The target was an M67 family metallopeptidase from Gemmatimonadota.

Target sequence: MRIPASAFELIRGETERAYPHECCGALLGRLRDGAAREVVRVVPLANARASERERRYLIEPGTIRALDEQARADGLEILGFYHSHPEHAPLPSAFDGEHAWPWYTYLIVAVRNGVAGEARAWVLAGDRTRFQAEELVILQEAT

Starting minibinder sequence: QLSREEIFEKAKEELEKQAKEMGYSEEEIEEILKAFEKLYEEYEDLEEVIEELHRRYPPLSKSIYYYLLSLLRAQ

Computed backbone of the complex, before any changes:
């Protein structure tokens, strides 16, 4: 996944503001030749589990459909999602595996003591057996 | 080795699961599954099935295609 530095900093800011809670959002952009995923827009999303007993992130079901319609109207598509791991490594959890959709990029940002740290990108295999690491390229020039 | 019919049944289950998670109603899910069945029967080429599914239900098409490819690789 290729993401502009300005977009990546917006994500990091969101993960810090949500600390100690998990936050999430969508990654909109374009597919390039060779299936390269190029992020154009970051959309913070409400965590559907904010009022639940379990401390997990979930995106409101109707939100994904509405977001897809808006993205397509702007010539974009959903490439994936981000979420934060307060006090945990940027590795997929069992919950992430159960609620992920194959193909989409899952960008996980570790947040330690309220400071955004390492980020890693993941794709759930089509058979759902494992997450595969995806190369994350931070583009230094925002245009 | 999975038969074309076994692949269809597994893909249908996955499609239903994802449609529920993405907030499609029970009525919409029935429509999606009927459309998928019709397309899967009419087209031998999986890419044609997925292209039509993508026009109607864009969030589902990529993930389902990726799932189908994984079944074909399983031999």
């Amino acid at each position: 996944m290729r993401i502009p530095a300005s977009a990546f900093e917006l994500i990091r800011g969101e993960t810090e503001r949500a600390y100690p809670h998990e936050c999430c959002g969508a990654l909109l952009g374009r597919l390039r030749d060779g299936a390269a995923r190029e992020v154009v827009r970051v959309v913070p999303l409400a965590n559907a589990r904010a009022s639940e007993r379990e401390r997990r992130y979930l995106i409101e079901p109707g939100t994904i459909r509405a977001l897809d319609e808006q993205a397509r109207a702007d010539g974009l598509e959903i490439l994936g999602f981000y979420h934060s791991h307060p006090e945990h490594a940027p590795l997929p959890s069992a919950f992430d595996g159960e609620h992920a959709w194959p193909w989409y990029t899952y960008l996980i940002v570790a947040v330690r003591n309220g400071v955004a740290g390492e980020a890693r990108a993941w794709v759930l295999a089509g058979d759902r057996t494992r997450f595969q690491a995806e190369e994350l390229v931070i583009l230094q020039e925002a245009t | 080795q999975l038969s074309r019919e076994e692949i269809f049944e597994k893909a249908k289950e996955e499609l239903e699961k994802q449609a529920k998670e993405m907030g499609y109603s029970e009525e919409e899910i029935e429509e999606i599954l009927k459309a998928f069945e019709k397309l899967y029967e009419e087209y031998e080429d999986l890419e044609e099935v997925i292209e039509e599914l993508h026009r109607r239900y864009p969030p589902l098409s990529k993930s389902i295609y990726y799932y189908l490819l994984s079944l074909l690789r399983a031999q």

All structures and binding effects described here were predicted by computation, not measured.

## Step 1: positions 67 and 70

Changing tyrosine 67 to valine and serine 70 to alanine, both in the binder's fourth helix, was predicted to boost binding greatly. Tyr67 had only grazed the target's Gly126, whereas valine nestled against both Gly126 and Pro102. Alanine stayed against Gly126 but gave up serine's contact and backbone hydrogen bond with the target's Asp127. The binder's Lys17 also gained a hydrogen bond to the backbone of target Glu98. Compact nonpolar side chains may have suited these loops, though neither substitution was tested alone. This design became the current lead.

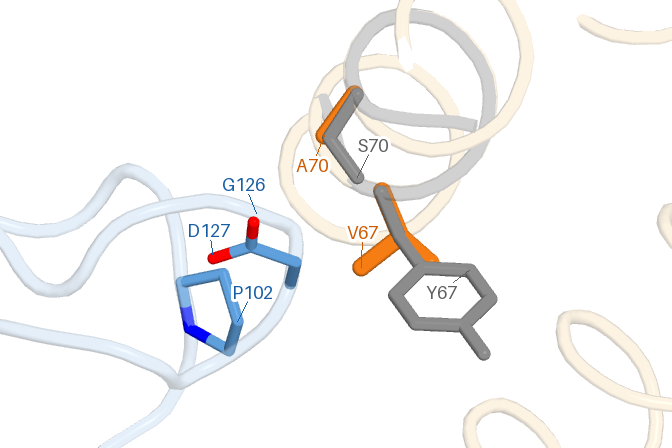
Tyrosine 67 to valine and serine 70 to alanine beside Pro102, Gly126 and Asp127, with old side chains gray, new ones orange and target residues blue. Here and below, any dashes link polar atoms that lie close in one sampled model; the text counts only contacts that most of the models share.

## Step 2: positions 22 and 70

With methionine 22 changed to phenylalanine and alanine 70 to glycine, the binder underperformed the current lead in silico. In the first helix, Phe22 kept methionine's contacts with the target's Gly62, Ile64 and Trp101 and also reached Tyr104. Gly70 merely brushed the target's Gly126 and Asp127. Losing a methyl group and loosening the helix may have outweighed the added contact, but phenylalanine could also have been responsible. Neither was kept.

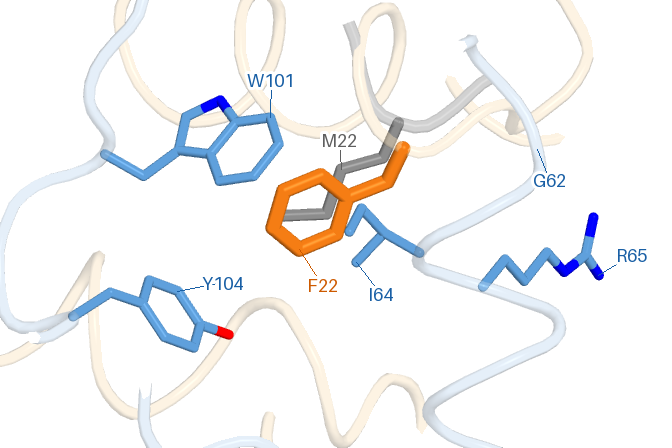
Methionine 22 to phenylalanine among the target's Gly62, Ile64, Arg65, Trp101 and Tyr104.

## Step 3: positions 54 and 62

Histidine 54 to tyrosine, together with lysine 62 to arginine, was expected to reduce affinity sharply. In the third helix, Tyr54 leaned on the target's Arg72, which histidine had scarcely reached. In the fourth, Arg62 preserved lysine's salt bridge to target Glu77 and its contact with Trp103. Farther away, the binder's Glu14 lost its salt bridge to target Arg128, and its Lys17 lost the bond to Glu98. Those losses may have mattered more than the local gain, and the pair was dropped.

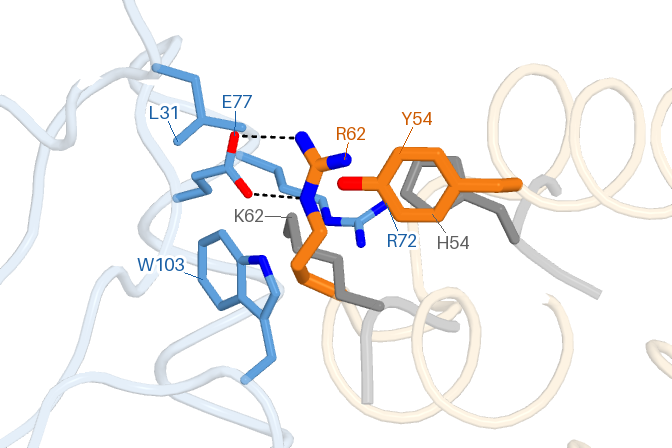
Histidine 54 to tyrosine and lysine 62 to arginine near the target's Leu31, Arg72, Glu77 and Trp103.

## Step 4: positions 59 and 62

A variant combining proline 59 to serine with lysine 62 to isoleucine underperformed the current lead by a wide margin in silico. It could not be placed reliably on the target. Pro59, near the start of the fourth helix, had rested on target Asp68 and hydrogen-bonded through its backbone to Tyr104. Serine removed that rigid ring, while isoleucine removed the charge facing target Glu77. Either might have unsettled the interface, and both were discarded.

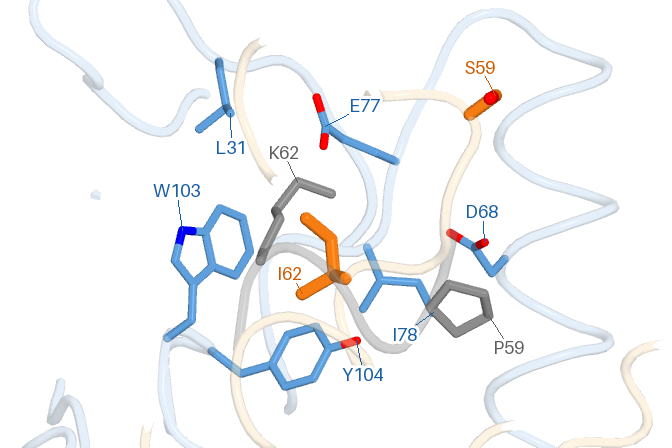
Proline 59 to serine and lysine 62 to isoleucine near the target's Asp68, Glu77, Trp103 and Tyr104.

## Step 5: position 21

Substituting the first helix's glutamate 21 to asparagine was predicted to diminish binding severely. Glutamate had both lain against the target's Trp101 and hydrogen-bonded to it, but asparagine kept only the packing. The shorter, neutral side chain was probably a poorer partner for tryptophan's hydrogen-bond donor. Glu21 stayed.

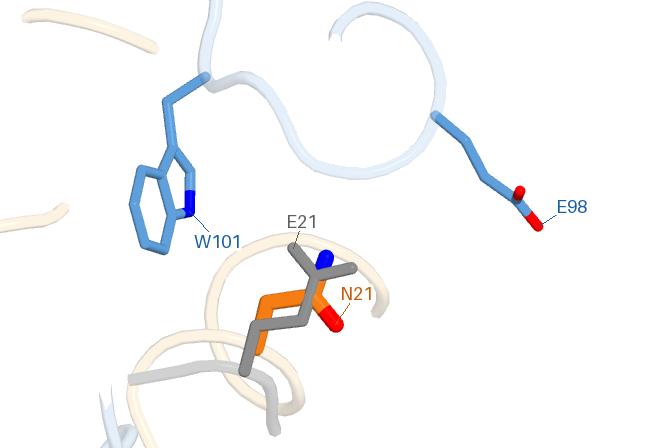
Glutamate 21 to asparagine beside the target's Glu98 and Trp101.

## Step 6: positions 17 and 28

Lysine 17 to arginine and glutamate 28 to aspartate were together expected to reduce affinity. Arg17, like lysine, bonded to the backbone of target Glu98 and sat near the similarly charged Arg128. In the second helix, Asp28 maintained the salt bridge to target Arg65. These unchanged contacts did not explain the decline, and the current lead stood.

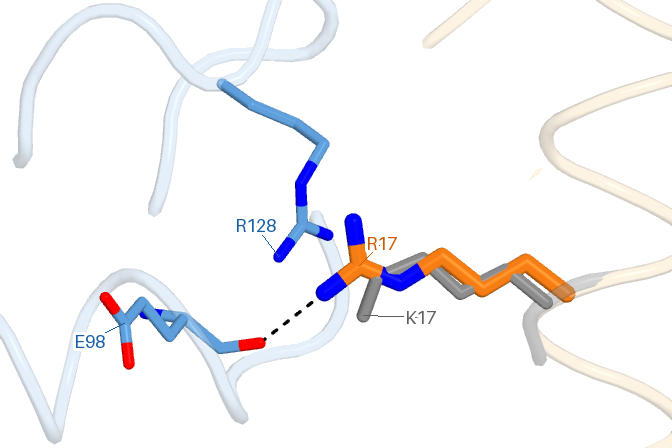
Lysine 17 to arginine near the target's Glu98 and Arg128.

## Step 7: position 62

On its own, lysine 62 to alanine was predicted to diminish binding drastically. No trustworthy binding arrangement emerged. A methyl group could neither pair with the target's Glu77 nor extend along Trp103 as lysine had. Together with the isoleucine variant, this suggested that the position needed a long, positively charged side chain. Alanine was rejected.

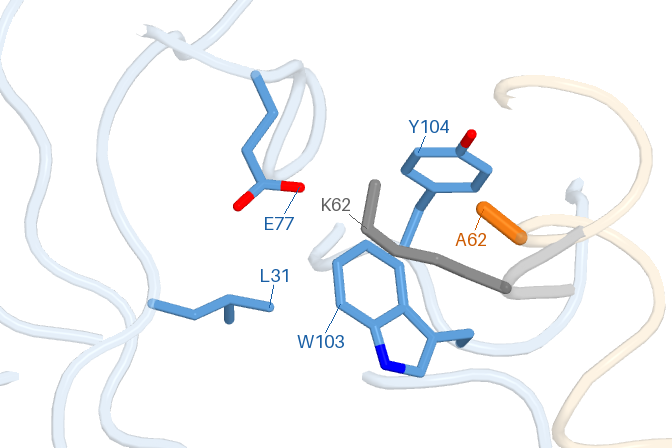
Lysine 62 to alanine, with the variant laid onto the earlier design's pose, near the target's Leu31, Glu77, Trp103 and Tyr104.

## Step 8: positions 18 and 63

The binder bearing glutamine 18 to asparagine and serine 63 to asparagine underperformed badly in silico. Asn18, in the first helix, still touched the target's Trp101, and Asn63, in the fourth, still hydrogen-bonded to the backbone of target Pro102. The contacts therefore offered no clear cause, though asparagine's poor helix-forming tendency may have contributed. Neither substitution went forward.

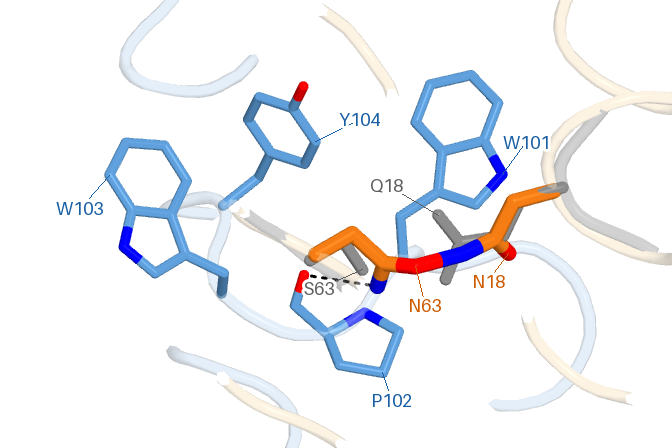
Glutamine 18 to asparagine and serine 63 to asparagine along the target's Trp101, Pro102, Trp103 and Tyr104.

## Step 9: positions 13 and 62

Glutamate 13 to lysine, paired with lysine 62 to arginine, was expected to enhance affinity. Position 13, in the first helix, had no lasting target contact in either form. Arg62 held on to the target's Glu77 and Trp103 and added packing against Leu31 and Glu77 itself. Its broad, flat charged group may have covered this patch better, although an indirect effect of Lys13 remained possible. In hindsight, Tyr54 became the likelier cause of the decline in step 3. This design took over as the current lead.

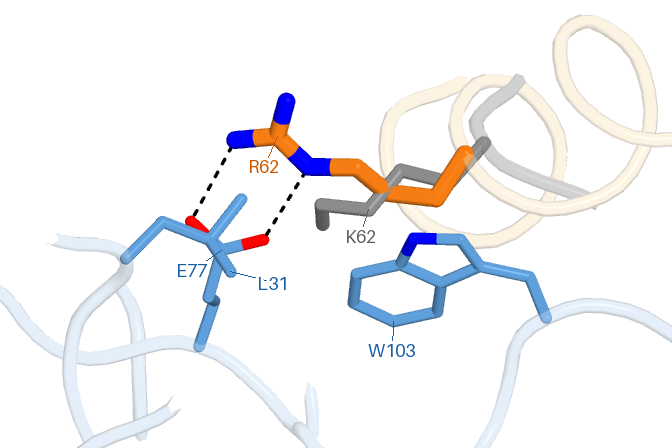
Lysine 62 to arginine beside the target's Leu31, Glu77 and Trp103.

## Step 10: position 18

Changing glutamine 18 to isoleucine was predicted to boost binding. Both side chains lay against the target's Trp101, but a hydrocarbon plausibly matched the aromatic ring better than a polar amide, whether glutamine's or asparagine's. The binder's fourth helix also adjusted: Ser63 gained packing on target Pro102, Arg62 exchanged Leu31 for Tyr104, and Tyr66 let go of Ala125 and Gly126. Ile18 was carried into the current lead.

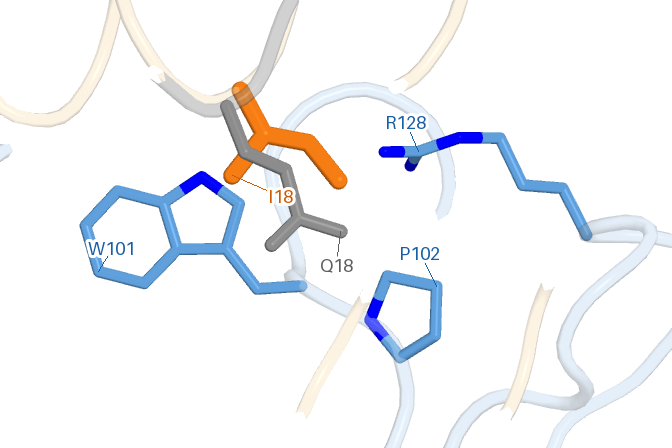
Glutamine 18 to isoleucine near the target's Trp101, Pro102 and Arg128.

## Step 11: position 59

Proline 59 to serine, this time alone, was expected to reduce affinity substantially. Serine touched the target's Arg72 and lost proline's contact with Asp68 and backbone bond to Tyr104. The binder's Pro58 left Arg72, and its Met22 lost a backbone bond to target Gly62. New contacts with Tyr104 from the binder's Met22, Ser61 and Ser63 apparently did not compensate. Proline's rigidity probably held this end of the helix in position, and Pro59 was retained.

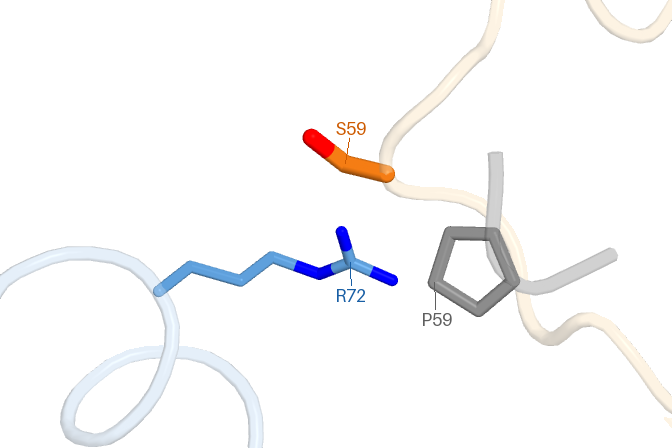
Proline 59 to serine by the target's Arg72, with the old binder laid onto the new pose.

## Step 12: positions 54 and 59

Combining histidine 54 to tyrosine with proline 59 to serine gave a design that greatly underperformed the current lead in silico. The binder shifted on the target. Tyr54 found no stable partner, Ser59 made a backbone hydrogen bond to target Arg72, and the binder's Arg62 left Trp103 and Tyr104 for Arg72. Since Ser59 alone had brought a large predicted loss, tyrosine's share was unclear. Both were set aside.

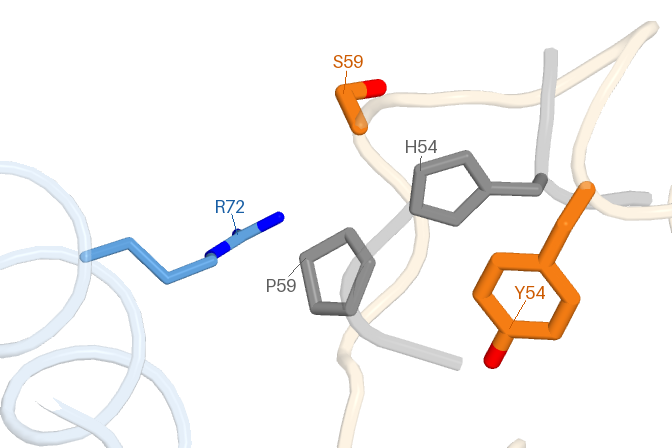
Histidine 54 to tyrosine and proline 59 to serine near the target's Arg72, with the old binder laid onto the new pose.

## Step 13: positions 62 and 63

Arginine 62 to asparagine with serine 63 to tryptophan was predicted to diminish binding markedly. Again the binder moved. Asn62 contacted the target's Asp68 and Arg72, without the salt bridge to Glu77. Trp63 reached target Ile64, Phe81, Trp101 and Tyr104 but lost serine's bond to Pro102, while the binder's Pro58 and Pro59 lost their partners. The missing charge, the added bulk or both may have displaced the helix. The current lead was unchanged.

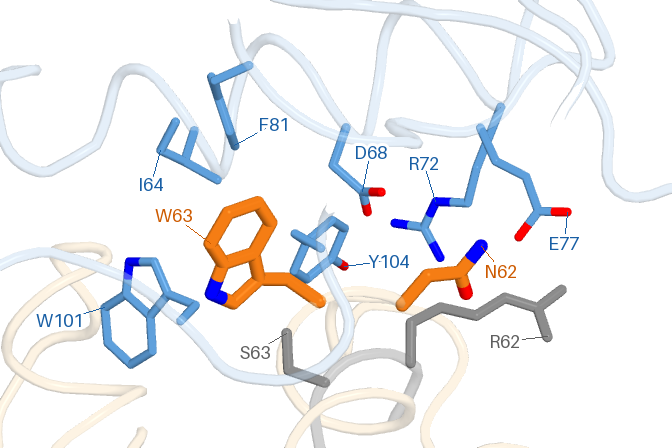
Arginine 62 to asparagine and serine 63 to tryptophan among the target's Ile64, Asp68, Arg72, Glu77, Phe81, Trp101 and Tyr104, with the old binder laid onto the new pose.

## Step 14: positions 59 and 66

Proline 59 to serine plus tyrosine 66 to alanine was expected to reduce affinity steeply. Ser59 only skimmed the target's Asp68 and Arg72. In the same helix, Tyr66 had spanned target Pro102, Trp103 and Val123, whereas alanine reached just Pro102. Uncovering that hydrophobic patch was plausibly costly, but Ser59 could have accounted for the outcome by itself. The pair was not adopted.

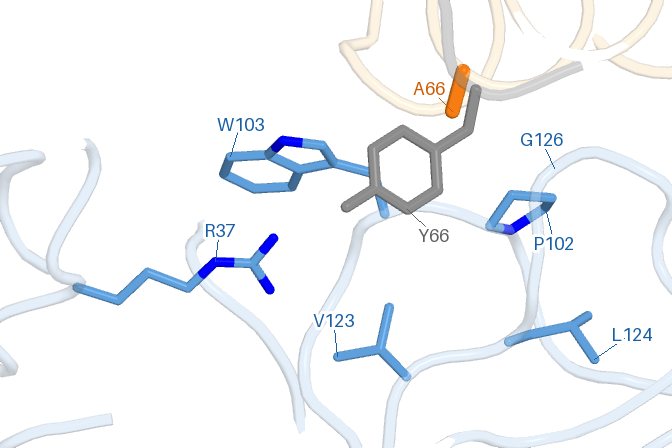
Tyrosine 66 to alanine near the target's Arg37, Pro102, Trp103, Val123, Leu124 and Gly126.

## Step 15: position 10

With lysine 10 changed to leucine, the binder underperformed in silico. Neither side chain at this first-helix position engaged the target consistently, so the contacts gave no explanation. Lys10 remained.

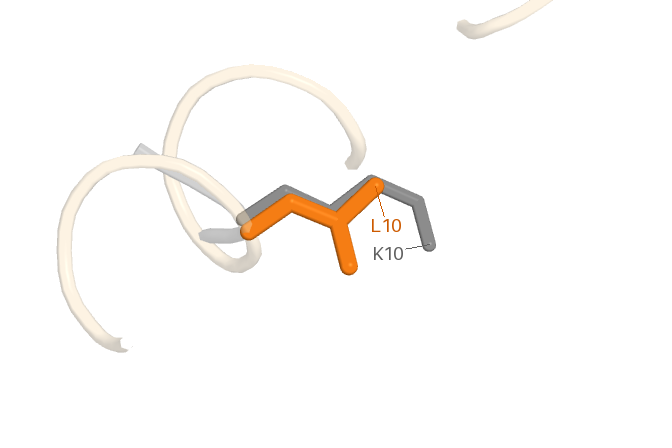
Lysine 10 to leucine, with no target residue close enough to be drawn.

## Step 16: position 56

Arginine 56 to aspartate was predicted to leave binding essentially unchanged. This third-helix position made no persistent target contact before or after, which may explain why it tolerated a charge reversal. The current lead kept Arg56.

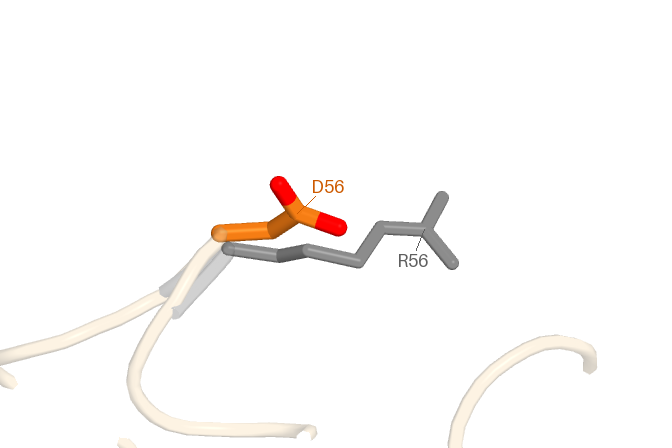
Arginine 56 to aspartate, with no target residue near enough to show.

## Step 17: position 53

Leucine 53 to alanine, also in the third helix, was expected to reduce affinity. Neither residue had a regular partner on the target. Leucine may instead have supported the binder's own fold, though the interface could not confirm this. Leu53 was kept.

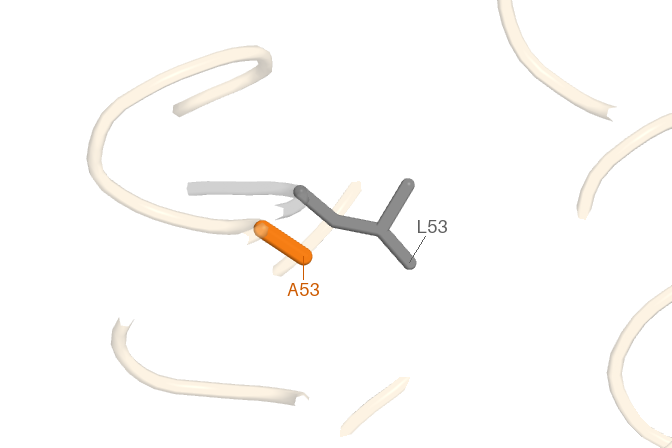
Leucine 53 to alanine, with no target residue within drawing range.

## The final design

The best design came from step 10 and was predicted to bind far better than the starting binder, with a confidently modelled interface. It carried glutamate 13 to lysine, glutamine 18 to isoleucine, lysine 62 to arginine, tyrosine 67 to valine and serine 70 to alanine.

Final sequence: QLSREEIFEKAKKELEKIAKEMGYSEEEIEEILKAFEKLYEEYEDLEEVIEELHRRYPPLSRSIYYVLLALLRAQ

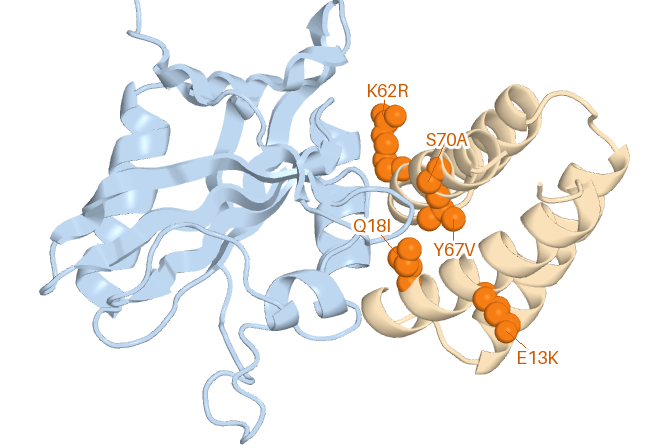
The whole final complex, with the target pale blue, the binder pale orange and side chains that differ from the start as orange spheres.

## What the predictions favored

The predictions favored a binder whose first and fourth helices gripped the target loop from Trp101 to Tyr104. Single substitutions gave the clearest lessons: nonpolar isoleucine at 18 and hydrogen-bonding glutamate at 21 against target Trp101, rigid proline at 59 by Asp68 and Tyr104, and a long positive side chain at 62, arginine or lysine, facing Glu77 and Trp103.

Paired substitutions pointed less firmly to methionine at 22, a small hydrogen-bonding serine at 63 for target Pro102, and an aromatic ring at 66 over Pro102, Trp103 and Val123. Compact valine and alanine at 67 and 70 together brought the largest predicted gain, although Val67 was not a consistent contact in the final model. At the edges, the binder's Glu14 and Glu28 formed salt bridges with target Arg128 and Arg65, and its Lys17 bonded to the backbone of Glu98.

The predictions argued most strongly against serine at 59, a neutral residue at 62 and asparagine at 21. Tyrosine at 54, asparagine at 18 or 63, tryptophan at 63 and glycine at 70 were suspect but never isolated. Even away from the interface, they favored keeping Lys10 and Leu53.